User: The target is a thioesterase-like superfamily protein from Kurthia.

Target sequence: MNRLDFLLEQGIKASPSESLLNVTFKEANKGQSICHWHITPEQLNGNGTVLGGFITAAADIGMAYALLSVVKPDIAFTSISIQSTYHRPGTVGEAEIRTVVKKLGKTIAYVEAEVYQRNRVIATITSSLMLIKAS

Starting nanobody, numbered sequentially: EVQLVESGGGVVQPGGSLRLSCAASGFTSNIYPMYWYRQAAGIERELIARIWRSGNADYVDSVKGRFTISRDNSENTMYLQMNSLRAEDTGLYYCAAIVVSGTPGNSKKYWGQGTLVTVSS

Structure prediction before any mutation:
Amino acid sequence: MNRLDFLLEQGIKASPSESLLNVTFKEANKGQSICHWHITPEQLNGNGTVLGGFITAAADIGMAYALLSVVKPDIAFTSISIQSTYHRPGTVGEAEIRTVVKKLGKTIAYVEAEVYQRNRVIATITSSLMLIKAS
Amino acid sequence: EVQLVESGGGVVQPGGSLRLSCAASGFTSNIYPMYWYRQAAGIERELIARIWRSGNADYVDSVKGRFTISRDNSENTMYLQMNSLRAEDTGLYYCAAIVVSGTPGNSKKYWGQGTLVTVSS
Repeated sequence: MNRLDFLLEQGIKASPSESLLNVTFKEANKGQSICHWHITPEQLNGNGTVLGGFITAAADIGMAYALLSVVKPDIAFTSISIQSTYHRPGTVGEAEIRTVVKKLGKTIAYVEAEVYQRNRVIATITSSLMLIKAS
Repeated sequence: EVQLVESGGGVVQPGGSLRLSCAASGFTSNIYPMYWYRQAAGIERELIARIWRSGNADYVDSVKGRFTISRDNSENTMYLQMNSLRAEDTGLYYCAAIVVSGTPGNSKKYWGQGTLVTVSS
């Protein structure tokens, strides 16, 4: 049983950040996750494309779900670093966040995400997270 | 309102096959994962397989290669194809599902009544 399984048994509730960003969890298994992201006009910069920081924040949510699918129920985590490369502008509409846990160590995990819109990668994100006891 | 109904259980000889079905009704929103559990006499109910809406599936080692879980999202039905059945596969088989309402963060797990599988000669 992983932490995601434990939370699903409890009846998981979307975090305030998921609700704020319109990110919807779809699935997570064996260190991989899929989330959908409904980008709204309120998330745009002054030039009419998605603010890069919101892309990073949306990916961060997907990373959490991927890691939840591989840690034990009593393990929590917090980000140490997050780095983004923005390849294409994001626009209003649907995007998909695909995340993979690349390394799960005793105290440090390394996670990568790709954000897709219209079947093209618009950003890639990497993160290192510290694993800590939740109880 | 939400109901899960298993079917397809029965008596079969060792080495035989059975196909279980789990029909889901009474909800109007997305379903996250669906599960098969089994319970042998005197033992706690154990998870044996899980399938996500995408078709991605996981199995416990004891059934890998012999059991196949699948789902038809248009019919809200999940299946368990059980091949090469053994005496230790005897038990009550339950389906379960996590159902999510249209708003994020409102999910609940539902159980079926169980269907009996007996593997004996």

Advisor: All structures and effects on binding described here are computed predictions, not laboratory measurements.

User: In the binder's CDR1, Tyr35 only grazes target Leu8. Does Y35H weaken or strengthen binding?

Advisor: It weakens predicted binding, so Tyr35 stays. His35 cannot be placed reliably, and the contacts leave the loss unexplained.

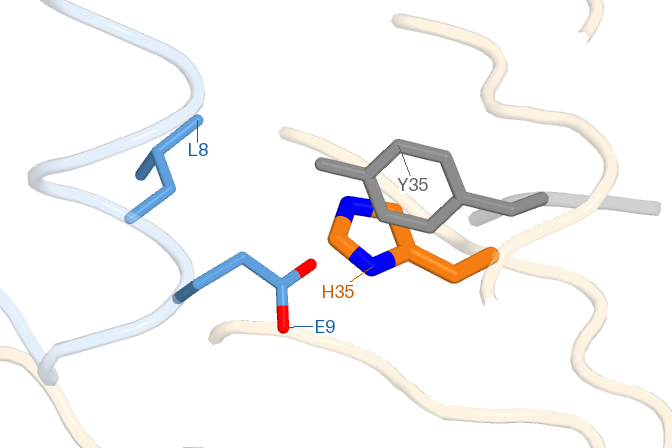
Y35H with target Leu8 and Glu9, showing the old side chain in gray, the new one in orange and target residues in blue. Each close-up shows one of several predicted models, with close polar atoms joined by dashes; a bond that most other predictions lack is treated as absent in the text.

User: Ser107 in CDR3 hydrogen-bonds to the backbone of target Ile12. Is binding up, down or flat after S107T?

Advisor: Far up in the prediction, making this the best design so far. Thr107 keeps that bond, adds a backbone-to-backbone bond with Ile12 and rests against it. Binder Asn106 gains a bond to the backbone of target Ala14, while binder Trp52 loses contact with target Asn29. Threonine's extra methyl and preference for extended backbones probably help align CDR3 with this target loop.

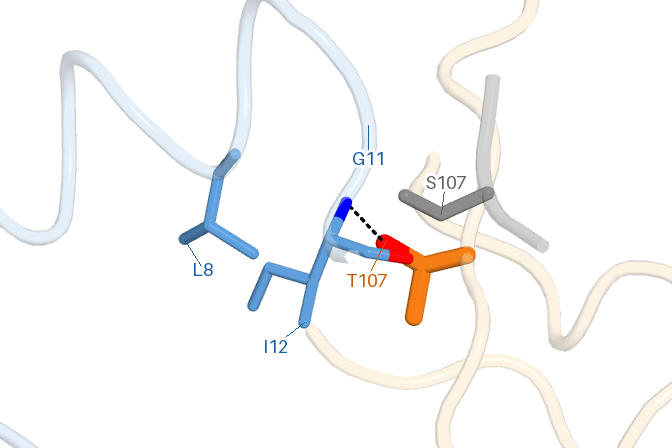
S107T with target Leu8, Gly11 and Ile12.

User: Ile98 in CDR3 sits against Leu8 on a target helix. Is I98E a downgrade from the best design so far?

Advisor: Yes, a large predicted downgrade. Glu98 has no well-defined position, but a charged group is probably a poor partner for a nonpolar leucine.

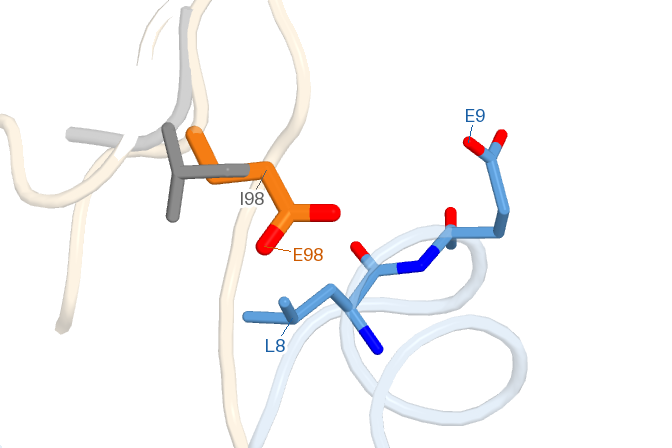
I98E laid onto the earlier design's pose, with target Leu8 and Glu9.

User: Arg50 in CDR2 forms a salt bridge with target Asp5 and a hydrogen bond with target Asn29. Could R50H give a tighter hold?

Advisor: No, the modelled hold is much looser. His50 keeps the Asn29 bond but loses the salt bridge, and binder Asp58 loses its own bond to Asn29. New contacts from binder Trp52 and Asp58 do not compensate. Histidine, shorter and mostly neutral, seems unable to replace arginine opposite Asp5.

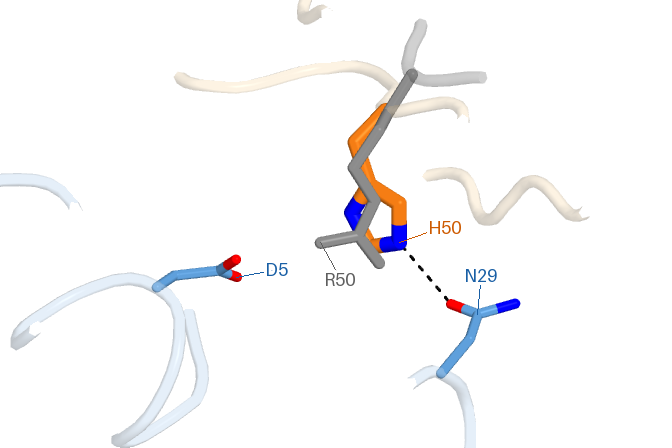
R50H with target Asp5 and Asn29.

User: Back at binder Ile98, which touches target Leu8, does I98Y weaken or strengthen binding?

Advisor: It sharply weakens predicted binding. Tyr98's placement is uncertain, though its ring may be too bulky for the space isoleucine fills.

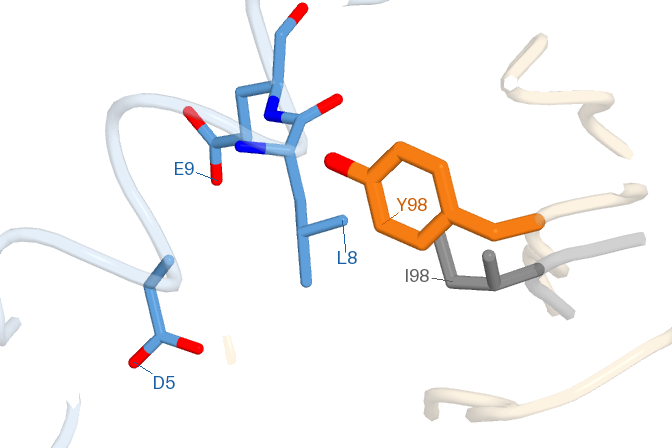
I98Y with target Asp5, Leu8 and Glu9.

User: Tyr32 in CDR1 hydrogen-bonds to the backbone of target Phe25 and leans on target Lys26. Up, down or flat after Y32L?

Advisor: Predicted binding is up, and Y32L joins S107T in the best design so far. Leu32 gives up the hydrogen bond and nestles against Phe25, while binder Trp52 regains contact with target Asn29. A smaller nonpolar side chain may fit this strand better than a ring does.

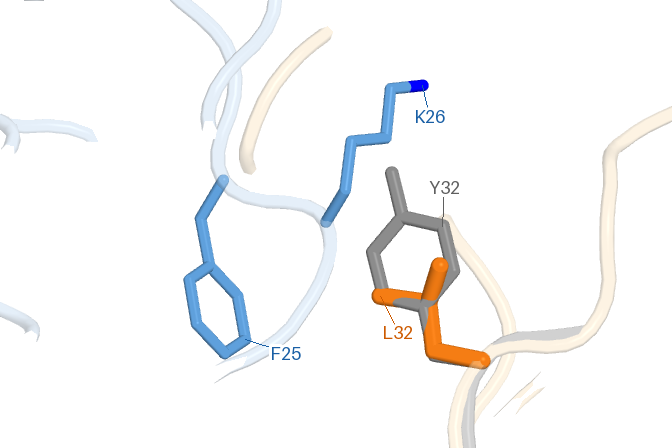
Y32L with target Phe25 and Lys26.

User: Ser54 in CDR2 hydrogen-bonds to target Glu27. Should the S54M variant count as a downgrade?

Advisor: Yes, a steep one in the model. Met54 merely brushes Glu27. The carboxylate probably favors a small hydrogen-bond donor, which methionine cannot supply.

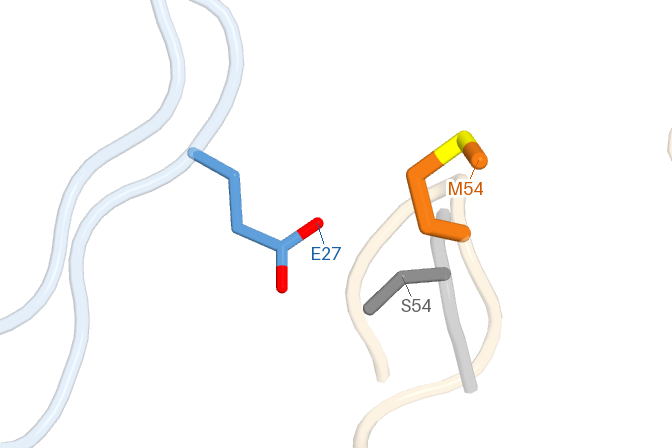
S54M with target Glu27.

User: Trp52 in CDR2 lies across target Leu4, Phe25, Glu27, Ala28 and Asn29. Could W52V tighten the hold?

Advisor: No, a far looser hold is expected. Valine's position is unresolved, but it is probably too small to cover the surface under tryptophan's rings.

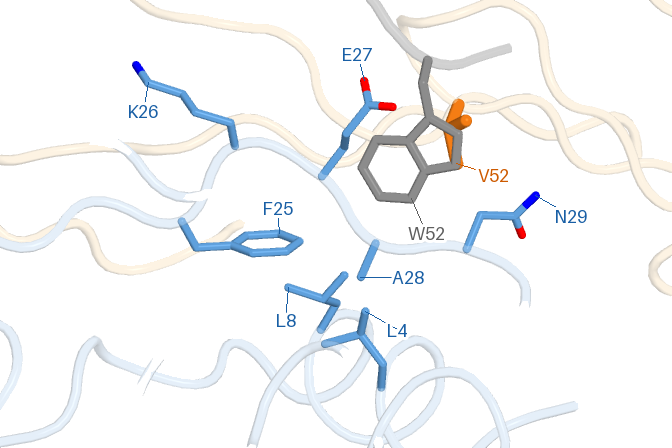
W52V with target Leu4, Leu8 and Phe25 through Asn29.

User: Asn106 in CDR3 touches target Lys13 and bonds to the backbone of target Ala14. Does N106Y weaken or strengthen binding?

Advisor: It weakens computed binding. Tyr106 still touches Lys13 but loses the Ala14 bond. Binder Gly105 picks up a backbone bond to Ala14, yet binder Thr107 no longer rests against target Ile12. The larger ring may disturb the fit between the two loops.

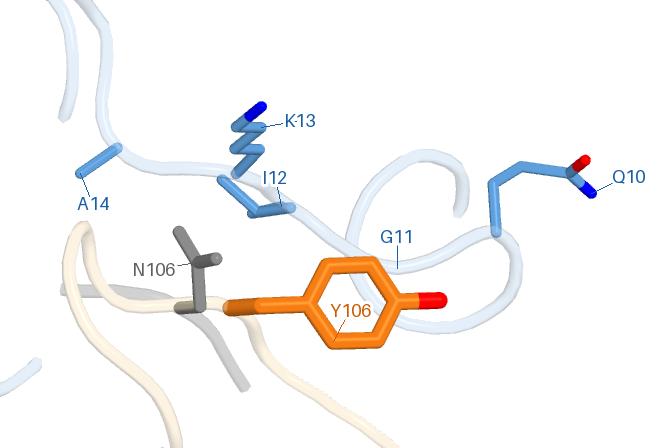
N106Y with target Gln10 through Ala14.

User: Val100 in CDR3 has no consistent contact with the target. Is binding up, down or flat with V100Q?

Advisor: Up, by prediction, so V100Q is carried forward with Y32L/S107T. Gln100 hydrogen-bonds to target Lys26 and the backbone of target Phe25, although binder Trp52 loses its contact with target Asn29. Glutamine's length and amide apparently let it reach polar partners unavailable to valine.

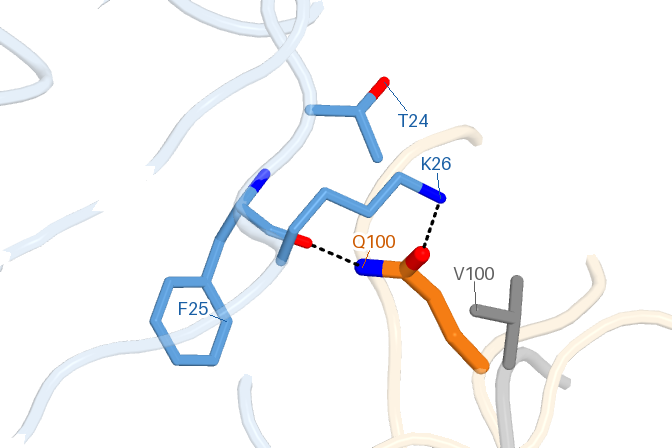
V100Q with target Thr24, Phe25 and Lys26.

User: Binder Leu32 now lies against target Phe25 and Lys26. Is L32F a step down from the best design so far?

Advisor: Yes, a long step down in predicted binding. Phe32 only skims those residues, and binder Gln100 loses its hydrogen bonds to them. The rigid ring probably fits poorly and displaces the glutamine sharing this patch.

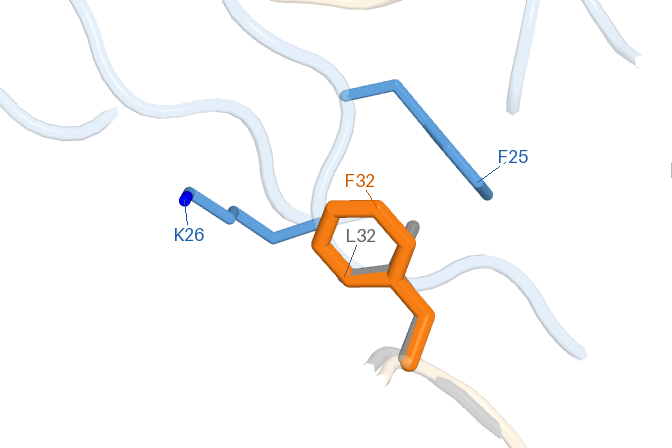
L32F with target Phe25 and Lys26.

User: Binder Ile98 still touches target Leu8. With Leu32 and Gln100 now in the binder, could I98Y give a tighter hold?

Advisor: No, the predicted hold is again much looser. This time Tyr98 touches Leu8 and bonds to the backbones of target Leu8 and Glu9. Binder Trp52 and Pro104 gain contacts, while binder Lys109 stops lying against Glu9. These changes do not explain so large a loss, though accommodating the ring may strain the interface.

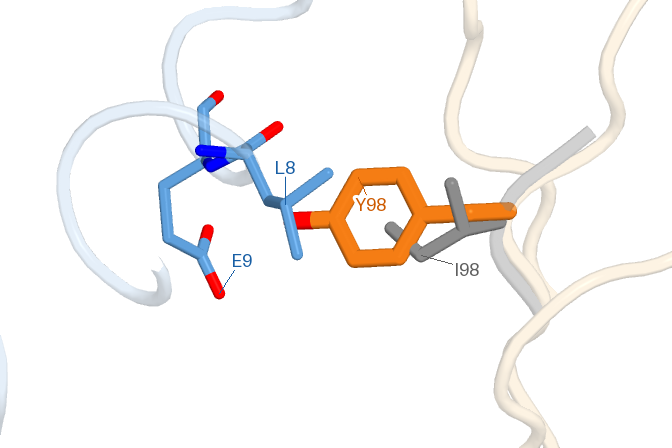
I98Y with target Leu8 and Glu9.

User: Binder Trp52 currently covers target Phe25, Glu27 and Ala28. Does W52Q weaken or strengthen binding?

Advisor: It greatly weakens modelled binding. Gln52 touches only Glu27, and the hydrogen bonds from binder Asn56 to Glu27 and binder Gln100 to target Lys26 disappear. Together with W52V, this suggests that the site needs tryptophan's broad face.

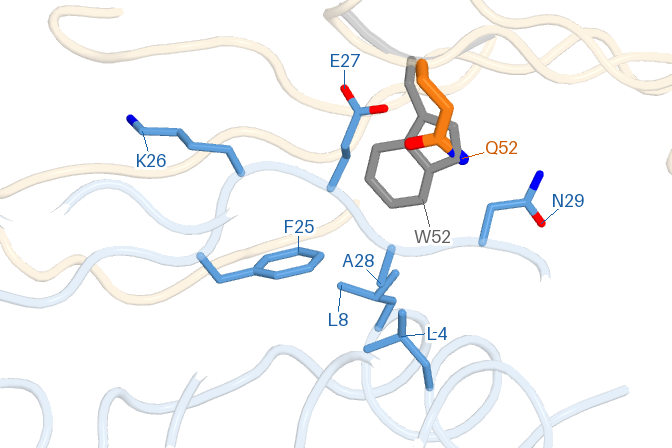
W52Q with target Leu4, Leu8 and Phe25 through Asn29.

User: L32N replaces the binder leucine beside target Phe25 and Lys26. Up, down or flat?

Advisor: Down, in the prediction. Asn32 bonds to target Glu27 and the Lys26 backbone, and binder Pro33 and Trp52 gain contacts. However, binder Asn56 loses its bond to Glu27 and binder Gln100 its bond to Lys26. The mutation seems to trade existing hydrogen bonds for new ones while giving up leucine's nonpolar fit.

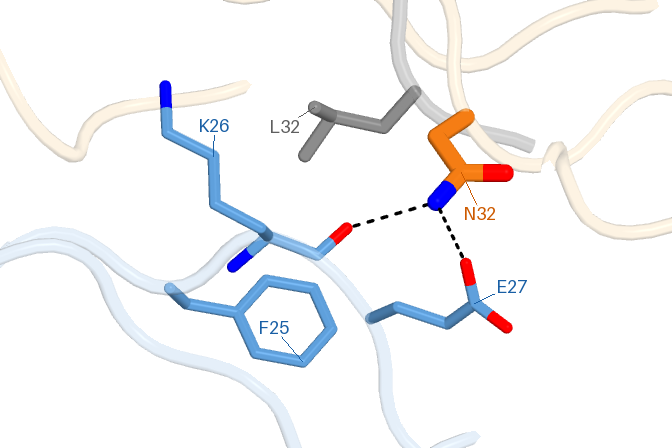
L32N with target Phe25, Lys26 and Glu27.

User: Asn30 in CDR1 makes only glancing contact with target Lys26. Would N30Q be a downgrade?

Advisor: No, it is predicted to be essentially a lateral move, and Asn30 stays. Gln30 forms a hydrogen bond to Lys26, but the gain may be offset by the cost of shedding water and restraining flexible side chains.

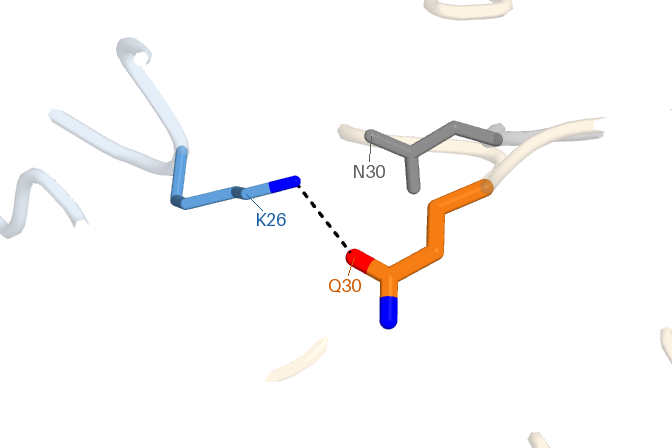
N30Q with target Lys26.

User: Which design is best overall?

Advisor: The Y32L/V100Q/S107T variant, which has a confidently modelled interface and far better predicted binding than the start.

Its sequence: EVQLVESGGGVVQPGGSLRLSCAASGFTSNILPMYWYRQAAGIERELIARIWRSGNADYVDSVKGRFTISRDNSENTMYLQMNSLRAEDTGLYYCAAIVQSGTPGNTKKYWGQGTLVTVSS

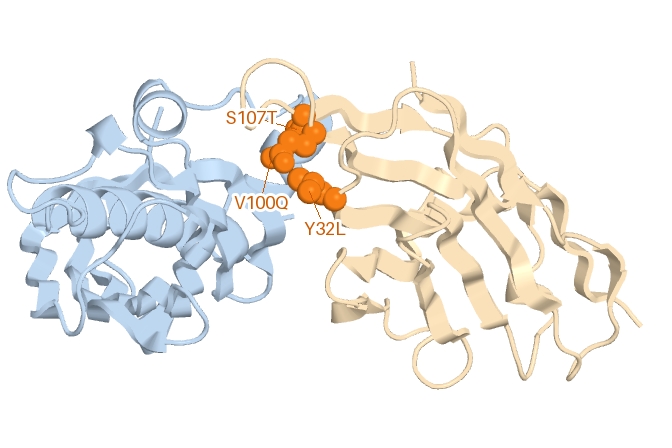
The whole final complex, with the target pale blue, the binder pale orange and the Y32L/V100Q/S107T side chains as orange spheres.

User: What does this target want from a binder?

Advisor: Along the target strand from Phe25 to Asn29, the predictions favor a binder with broad Trp52, nonpolar Leu32, a small donor like Ser54 and the long amide of Gln100. At the target helix, they favor positively charged Arg50 opposite target Asp5 and branched, nonpolar Ile98 against target Leu8. At the target loop from Ile12 to Ala14, they favor compact backbone partners in binder Asn106 and Thr107.

Binder Tyr37 and Lys109 also engage target Glu9, binder Asn56 meets target Glu27, and binder Asp58 meets target Asn29 and Lys30, though no variant probes these binder positions.

The predictions argue against shrinking binder Trp52, removing the charge at 50 or the donor at 54, placing rings at 32, 98 or 106, making 32 or 98 polar, and putting histidine at 35. They favor added hydrogen bonds where the side chain also fits and its neighbors keep their own bonds.